# Editing a minibinder against a Streptomyces cytoplasmic protein

The target is a cytoplasmic protein from Streptomyces.

Target sequence: MQTFLPDPDFRRSALLLDRRRLGKQRVEALQVLRGLTVPGYGWRRHPAVRMWSGYEEALVRYGLEVCRVWREQGHQDSCAASLVAGYAAGRPGAAVRDQSALAAAGELPPWLGDEAFHRSHRSALVRKDRETYADVFPGVPDDLPYVWPSSDREGAAA

Starting binder: SKKVKITIDLKKHKFKKLPDGTYMKVLSNGTIAYASIELDPEPKEYGDSGIYVSFWYELPDGTSDVPDVEYDDDNPYIFTVEIDEDIAKLVLAV

Here is the predicted structure of the unmutated complex.
Amino acid sequence: MQTFLPDPDFRRSALLLDRRRLGKQRVEALQVLRGLTVPGYGWRRHPAVRMWSGYEEALVRYGLEVCRVWREQGHQDSCAASLVAGYAAGRPGAAVRDQSALAAAGELPPWLGDEAFHRSHRSALVRKDRETYADVFPGVPDDLPYVWPSSDREGAAA
Amino acid sequence: SKKVKITIDLKKHKFKKLPDGTYMKVLSNGTIAYASIELDPEPKEYGDSGIYVSFWYELPDGTSDVPDVEYDDDNPYIFTVEIDEDIAKLVLAV
Repeated sequence: MQTFLPDPDFRRSALLLDRRRLGKQRVEALQVLRGLTVPGYGWRRHPAVRMWSGYEEALVRYGLEVCRVWREQGHQDSCAASLVAGYAAGRPGAAVRDQSALAAAGELPPWLGDEAFHRSHRSALVRKDRETYADVFPGVPDDLPYVWPSSDREGAAA
Repeated sequence: SKKVKITIDLKKHKFKKLPDGTYMKVLSNGTIAYASIELDPEPKEYGDSGIYVSFWYELPDGTSDVPDVEYDDDNPYIFTVEIDEDIAKLVLAV
């Protein structure tokens, strides 16, 4: 379970993923949203879920960009509709802003843009498929542990 | 600490299925182990079965480990991970 972010830009991150990672990432983004929003969902304690705590709109935008790149590559996707529906269930009438609008509103997670975090994700992609990713991420070792950041909004009163 | 490769059978090793379909086991040291099996509704677009198996555990101090999982698409309820030896013994305990 991961939300792969080799780049702080959500769309650029999606464009860097190979077909298998990109397709899986749609489903995993939905799992993260369910971990944040569905009571008793077992994923809620997973570090990949907890780092998005209080940033559900940003997570949905991330997932929507992943789903969009997937469709641009000629594939079918039902995860985008599920992401919007899951987000809207507690927020009737809410729009999902694009990443630049979220940045301007201070609604992006504070760990986004941390080089150690993004480099750990590049390292993981090289480790998973060196033949694909070694030239995409030159000079990135394949053995860096994942950085699991905290959310400053985890545990905030609703 | 020493990592070991183990095969987990969710039924044999007494993981409990939660209402949302996630599997959970509370270990004797207070660690909680989780597993999840997810299906892509469009598996033909994925280029394989579209079956995802995830495993992770959370120690009592709140730290987590998220190992890579090796599994067969024909039986995703039995899978292999490489984890800390002390945790591995507790996961396999019946």

All structures and binding outcomes here come from computation, not experiment.

## Trial 1: L18V

Problem: Binder Leu18, in strand 2, makes no lasting contact with the target. Does L18V favour binding or disfavour it?

Solution: Disfavours it, by prediction, so the starting design remains the parent, the best design so far. The variant cannot be placed reliably on the target, and the contacts do not explain why.

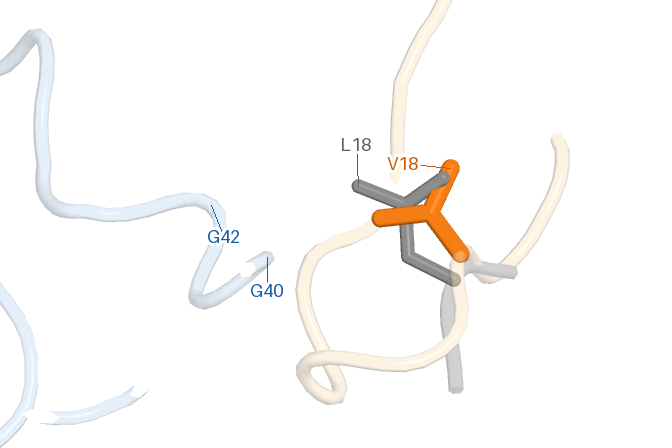
L18V overlaid on the parent's pose near target Gly40 and Gly42, with the old side chain gray, the new one orange and target residues blue. Each close-up shows one of several predicted models, with close polar atoms joined by dashes; a bond that most other predictions lack is treated as absent in the text.

## Trial 2: E42K/Y52W/D68P

Problem: In the binder, Glu42 of helix 1 touches target Gln76, Asp77 and Ser78, Tyr52 of strand 5 rests on target Lys24 and Val27, and loop residue Asp68 pairs with target Lys128. Is complex formation favoured or disfavoured by E42K/Y52W/D68P?

Solution: Disfavoured in the model, and the parent stays. No dependable pose emerges. Losing the acidic side chains may matter, but this trial cannot single out an edit.

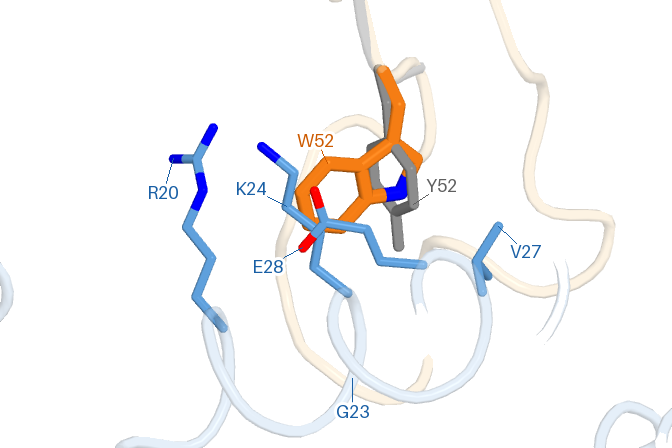
Y52W overlaid on the parent's pose, with target Arg20, Gly23, Lys24, Val27 and Glu28.

## Trial 3: V66N

Problem: Val66, in a binder loop, nestles against target His46, Pro47 and Trp148. Would V66N help or hurt the interaction?

Solution: Hurt, according to the prediction, so the parent is kept. The variant's binding position is uncertain. A polar amide probably suits this cluster of rings less well than a nonpolar side chain does.

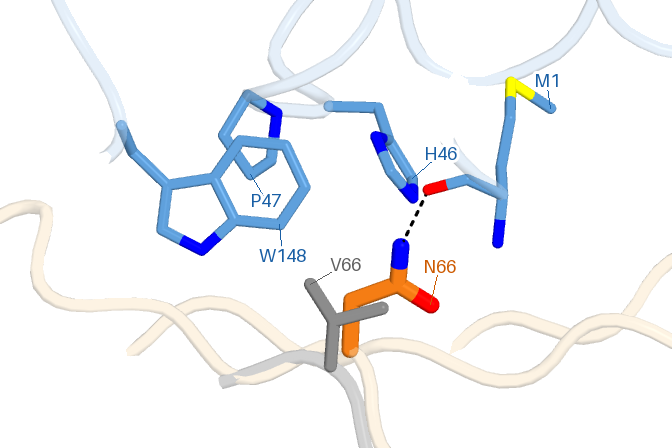
V66N with target Met1, His46, Pro47 and Trp148.

## Trial 4: Y52Q

Problem: The ring of binder Tyr52 lies against target Lys24 and Val27. Is the Y52Q variant worth pursuing for binding?

Solution: Not for predicted binding, which is about unchanged, so the parent stays. Gln52 still touches Lys24 and hydrogen-bonds to target Glu28, perhaps offsetting the lost Val27 contact.

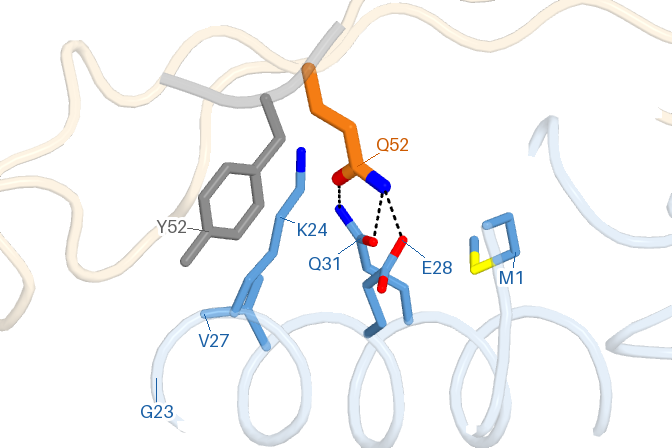
Y52Q among target residues including Lys24, Val27 and Glu28.

## Trial 5: Y52S

Problem: Serine is much smaller than binder Tyr52, which reaches target Lys24 and Val27. Could Y52S give the binder a tighter hold?

Solution: No, the modelled hold stays similar, and the parent is retained. Ser52 hydrogen-bonds to Lys24, which also gains a salt bridge from binder Asp40, while binder Pro41 meets Val27. Other residues seem to compensate for the missing ring.

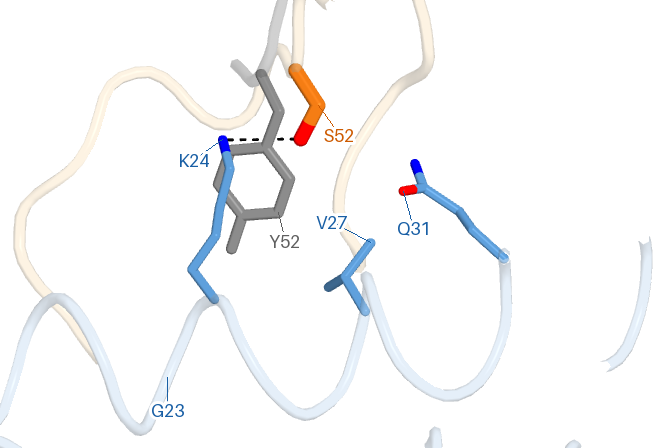
Y52S with target Gly23, Lys24, Val27 and Gln31.

## Trial 6: Y52W

Problem: Tryptophan puts a larger ring where binder Tyr52 meets target Lys24 and Val27. Does Y52W alone favour binding or disfavour it?

Solution: Neither, the prediction suggests, and the parent stays. Trp52 keeps the same partners. The setback in trial 2 therefore probably comes from E42K, D68P or the combination of edits.

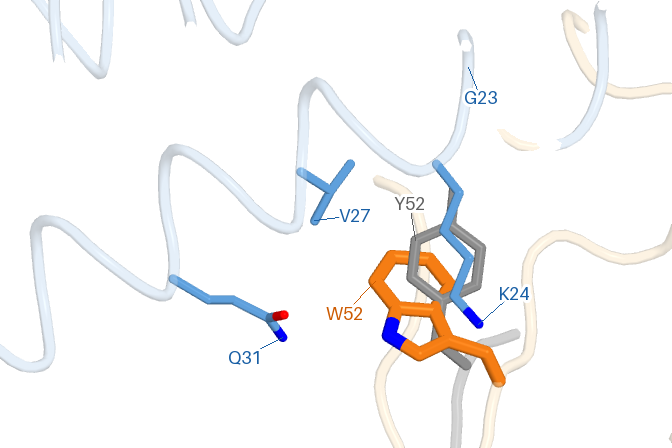
Y52W with target Gly23, Lys24, Val27 and Gln31.

## Trial 7: D40W

Problem: Binder loop residue Asp40 forms a salt bridge with target Arg26 and touches target Val27. Is complex formation favoured or disfavoured by D40W?

Solution: Strongly favoured in the model, and this variant becomes the parent. Trp40 gives up the salt bridge and lies across target Val27, Leu30 and Gln31. Covering this largely nonpolar helix surface is probably worth more than the charge pair.

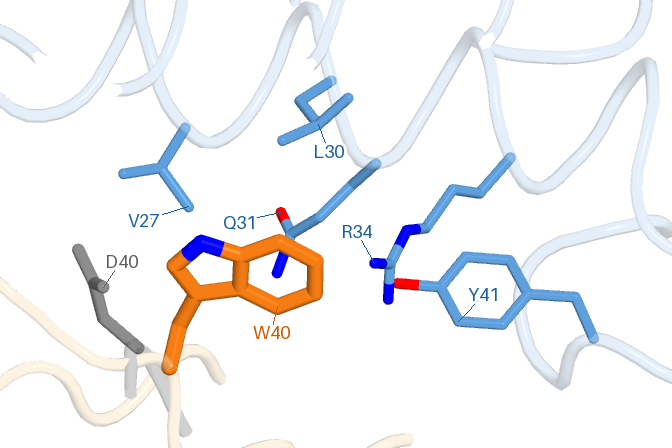
D40W, with the old binder overlaid on the new pose, beside target Val27, Leu30, Gln31, Arg34 and Tyr41.

## Trial 8: E38D

Problem: Binder Glu38, in strand 4, hydrogen-bonds to target Gln31, Tyr41 and Trp43 and leans on both aromatic residues. Would E38D help or hurt the interaction?

Solution: Hurt, by a large computed margin, so the parent stays. Asp38 still bonds to Gln31 and Tyr41 but loses the Trp43 hydrogen bond and the packing against Tyr41. Since the charge is unchanged, shorter reach is the likely cause.

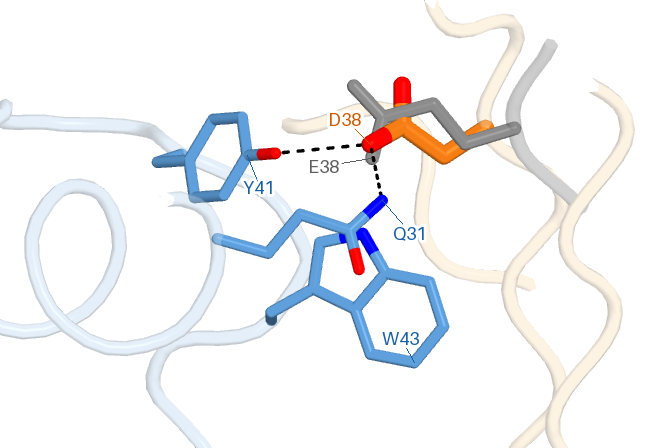
E38D with target Gln31, Tyr41 and Trp43.

## Trial 9: D20Q

Problem: Asp20, in a binder loop, sits against target Gly40 and Gly42. Is the D20Q variant worth pursuing for binding?

Solution: Not for binding, which is predicted to be much the same, so the parent is kept. Gln20 touches target Tyr41 and hydrogen-bonds to its backbone, apparently an even trade along this target loop.

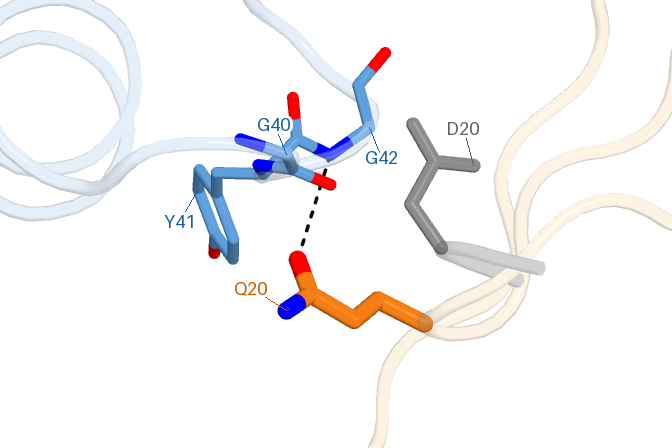
D20Q, with the old binder overlaid on the new pose, beside target Gly40, Tyr41 and Gly42.

## Trial 10: T22L

Problem: Binder Thr22, in strand 3, hydrogen-bonds to the backbone of target Gly42. Could T22L give the binder a tighter hold?

Solution: No, a looser hold is predicted, and the parent stays. Leu22 touches Gly42 but has no hydroxyl to bond with it, and binder Tyr34 loses its packing against target Arg45. Such losses seem to outweigh polar contacts gained elsewhere.

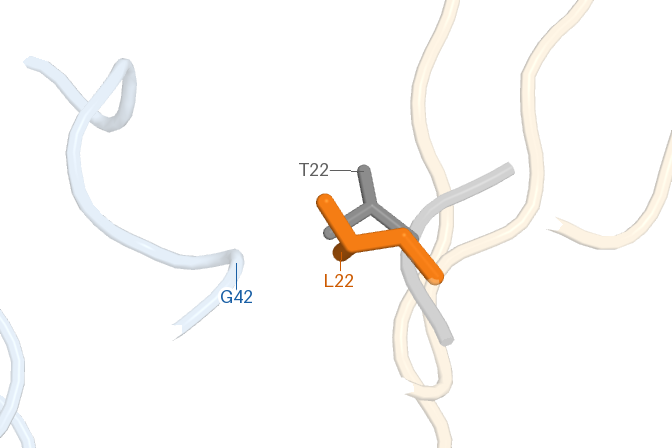
T22L beside target Gly42.

## Trial 11: P43Y

Problem: Binder Pro43, in helix 1, has no consistent partner on the target. Does P43Y favour binding or disfavour it?

Solution: Favours it greatly, by prediction, and P43Y joins D40W in the parent. Tyr43 lies against target Lys24, Val27 and Gln31 and hydrogen-bonds to Gln31. Binder Glu45 also gains a salt bridge with target Arg26. The benefit probably comes from giving an idle position a ring and a hydroxyl that reach the target helix.

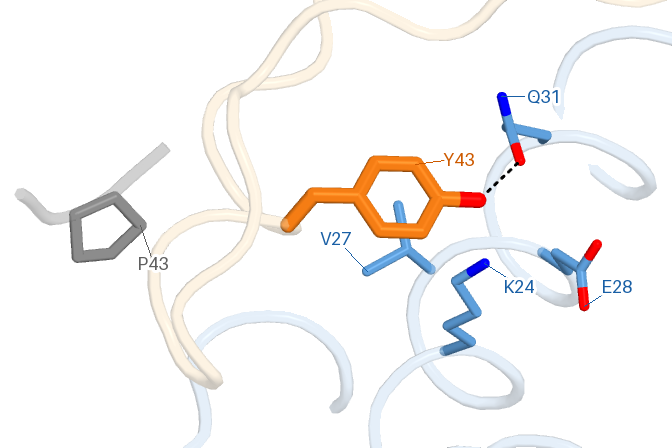
P43Y, with the old binder overlaid on the new pose, beside target Lys24, Val27, Glu28 and Gln31.

## Trial 12: Y52H

Problem: Binder Tyr52 now touches target Met1 and Trp43, and hydrogen-bonds to target Glu28 and the Met1 backbone. Is complex formation favoured or disfavoured by Y52H?

Solution: Disfavoured in the model, so the parent stays. His52 keeps the Trp43 contact and bonds to target Gln31, but leaves Met1 and Glu28. In this parent, the shorter side chain apparently gives up more than it gains.

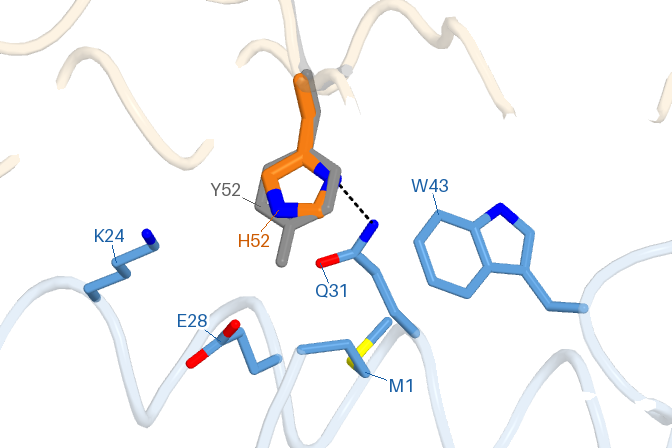
Y52H with target Met1, Lys24, Glu28, Gln31 and Trp43.

## Trial 13: E45L

Problem: Binder Glu45, in helix 1, pairs with target Arg26 and hydrogen-bonds to target Ser78, but lies near the like charge of target Asp77. Would E45L help or hurt the interaction?

Solution: Hurt, and badly, the prediction says. The parent is kept. Leu45 finds no lasting target contact, which suggests that the salt bridge and hydrogen bonds far outweigh any repulsion from Asp77.

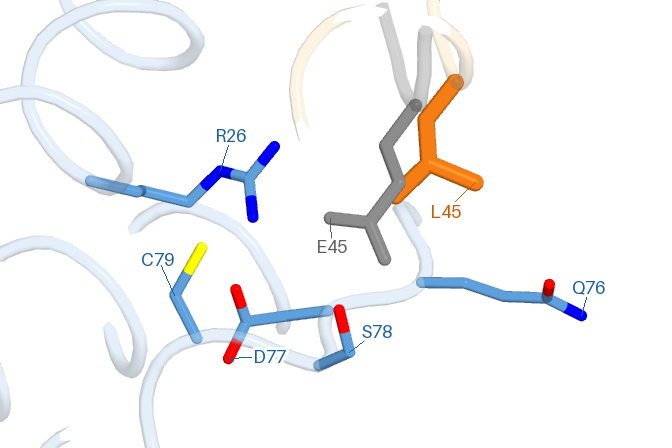
E45L with target Arg26, Gln76, Asp77, Ser78 and Cys79.

## Trial 14: E38L

Problem: Binder Glu38 now rests against target Tyr41 and Trp43 and hydrogen-bonds to both. Is the E38L variant worth pursuing for binding?

Solution: No, it is expected to bind far worse, and the parent stays. Leu38 touches both residues without the hydrogen bonds, and binder Trp40 parts from target Leu30. Together with E38D, this suggests that the position needs both reach and a polar tip.

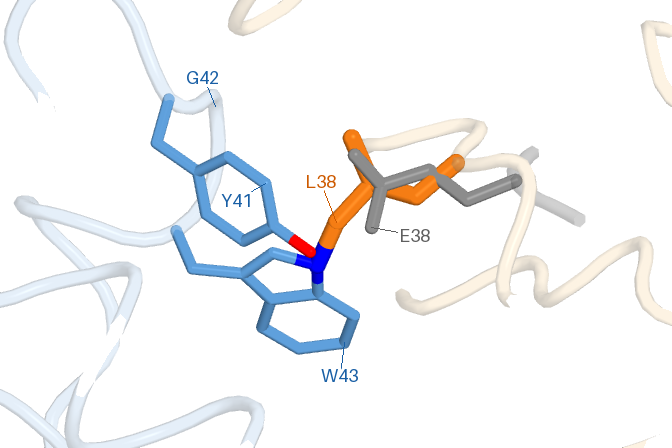
E38L with target Tyr41, Gly42 and Trp43.

## Trial 15: D20S/E38D/Y43Q

Problem: Binder Asp20 touches target Gly42 and pairs with target Arg44. Binder Glu38 bonds to target Tyr41 and Trp43, and binder Tyr43 covers target Lys24, Val27 and Gln31. Could D20S/E38D/Y43Q tighten the hold?

Solution: No, the computed hold is much looser, so the parent remains. Ser20 only grazes the target, while Asp38 bonds to Gln31, Tyr41 and Trp43. Gln43 keeps Val27 and bonds to target Arg26, which loses its salt bridge with binder Glu45. E38D hurts alone in trial 8 and may contribute, but each edit's share is unknown.

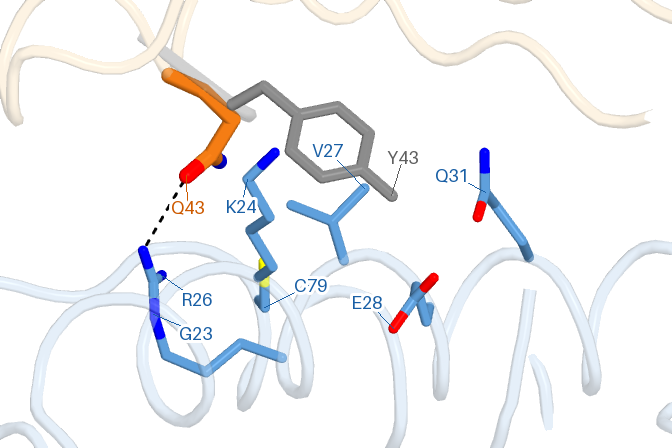
Y43Q among target residues including Lys24, Arg26, Val27 and Gln31.

## Trial 16: Y46S/Y52H/V66A

Problem: Binder Tyr46, in helix 1, touches target Gly23, Lys24 and Trp70. Binder Tyr52 meets target Met1, Glu28 and Trp43, and binder Val66 meets target His46, Pro47 and Trp148. Does Y46S/Y52H/V66A favour binding or disfavour it?

Solution: Favours it, by prediction, and all three edits enter the parent. Ser46 keeps Gly23 and Trp70, Ala66 keeps valine's partners, and His52 touches Met1 and Trp43 while bonding to target Gln31. Binder Glu58 gains a salt bridge with target Arg45. Smaller side chains may let the surfaces settle together. Because Y52H alone is worse, the gain presumably depends on one or both of its companions.

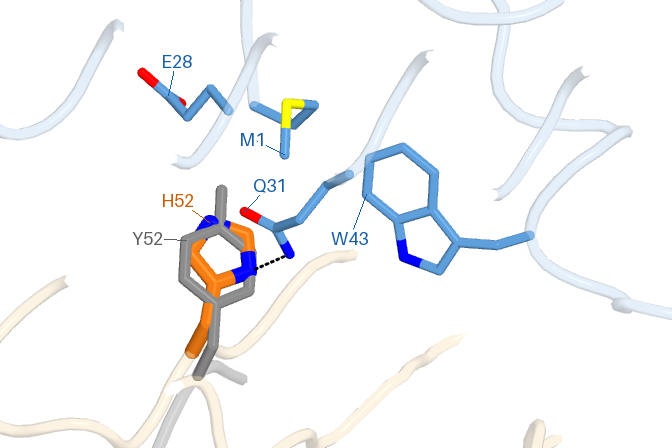
Y52H with target Met1, Glu28, Gln31 and Trp43.

## Trial 17: E42M

Problem: Binder Glu42 now touches target Val27 and Cys79, and its backbone hydrogen-bonds to target Arg26. Is complex formation favoured or disfavoured by E42M?

Solution: Neither; modelled formation is essentially unaffected, and the parent stays. Met42 makes the same contacts, which apparently need no charge.

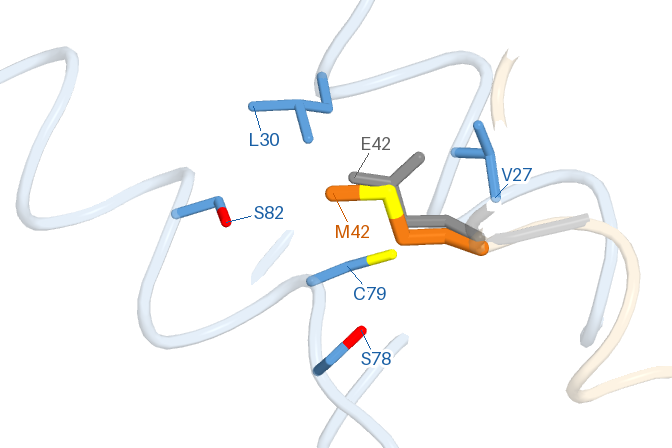
E42M with target Val27, Leu30, Ser78, Cys79 and Ser82.

## Trial 18: H52S

Problem: Binder His52 sits among target Met1, Gln31 and Trp43, hydrogen-bonding to Gln31. Would H52S help or hurt the interaction?

Solution: Neither, really, in the prediction, so the parent is kept. Ser52 retains the Gln31 bond without the ring's packing, which seems dispensable in this setting.

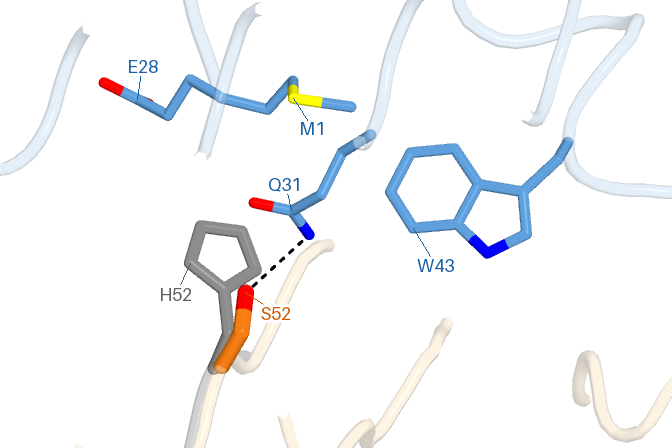
H52S with target Met1, Glu28, Gln31 and Trp43.

## What this target wants from a binder

The best design overall carries D40W/P43Y/Y46S/Y52H/V66A. It is predicted to bind far better than the start, with a confidently modelled interface.

Final binder: SKKVKITIDLKKHKFKKLPDGTYMKVLSNGTIAYASIELWPEYKESGDSGIHVSFWYELPDGTSDAPDVEYDDDNPYIFTVEIDEDIAKLVLAV

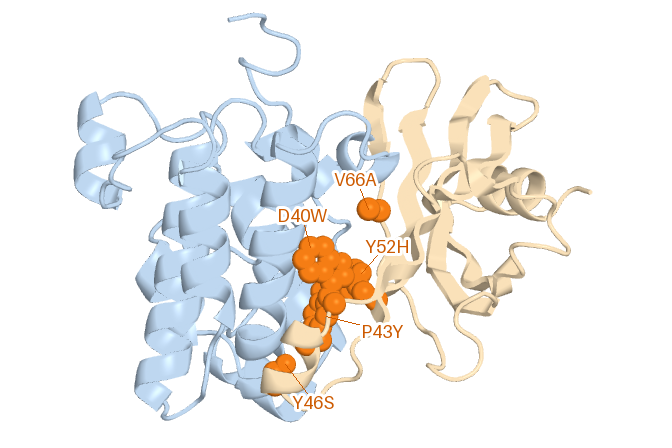
The whole final complex, with the target pale blue, the binder pale orange and side chains that differ from the start as orange spheres.

The predictions favour aromatic cover on the target helix around Val27 and Gln31, supplied by binder Trp40 and Tyr43. They also favour glutamate at binder position 38, reaching target Tyr41, and at position 45, engaging target Arg26 and Ser78. Avoid shortening Glu38 or replacing either glutamate with leucine.

Elsewhere on the binder, they favour threonine over leucine at 22, leucine over valine at 18, and a small nonpolar residue over asparagine at 66. Ser46, His52 and Ala66 are supported only as a set. Position 20 accepts glutamine and 42 accepts methionine, while 52 tolerates several side chains, depending on its surroundings.

The modelled interface also includes binder Trp56 against target Trp43 and His46, and salt bridges from binder Asp48, Glu58 and Asp68 to basic target residues, though no trial isolates their worth.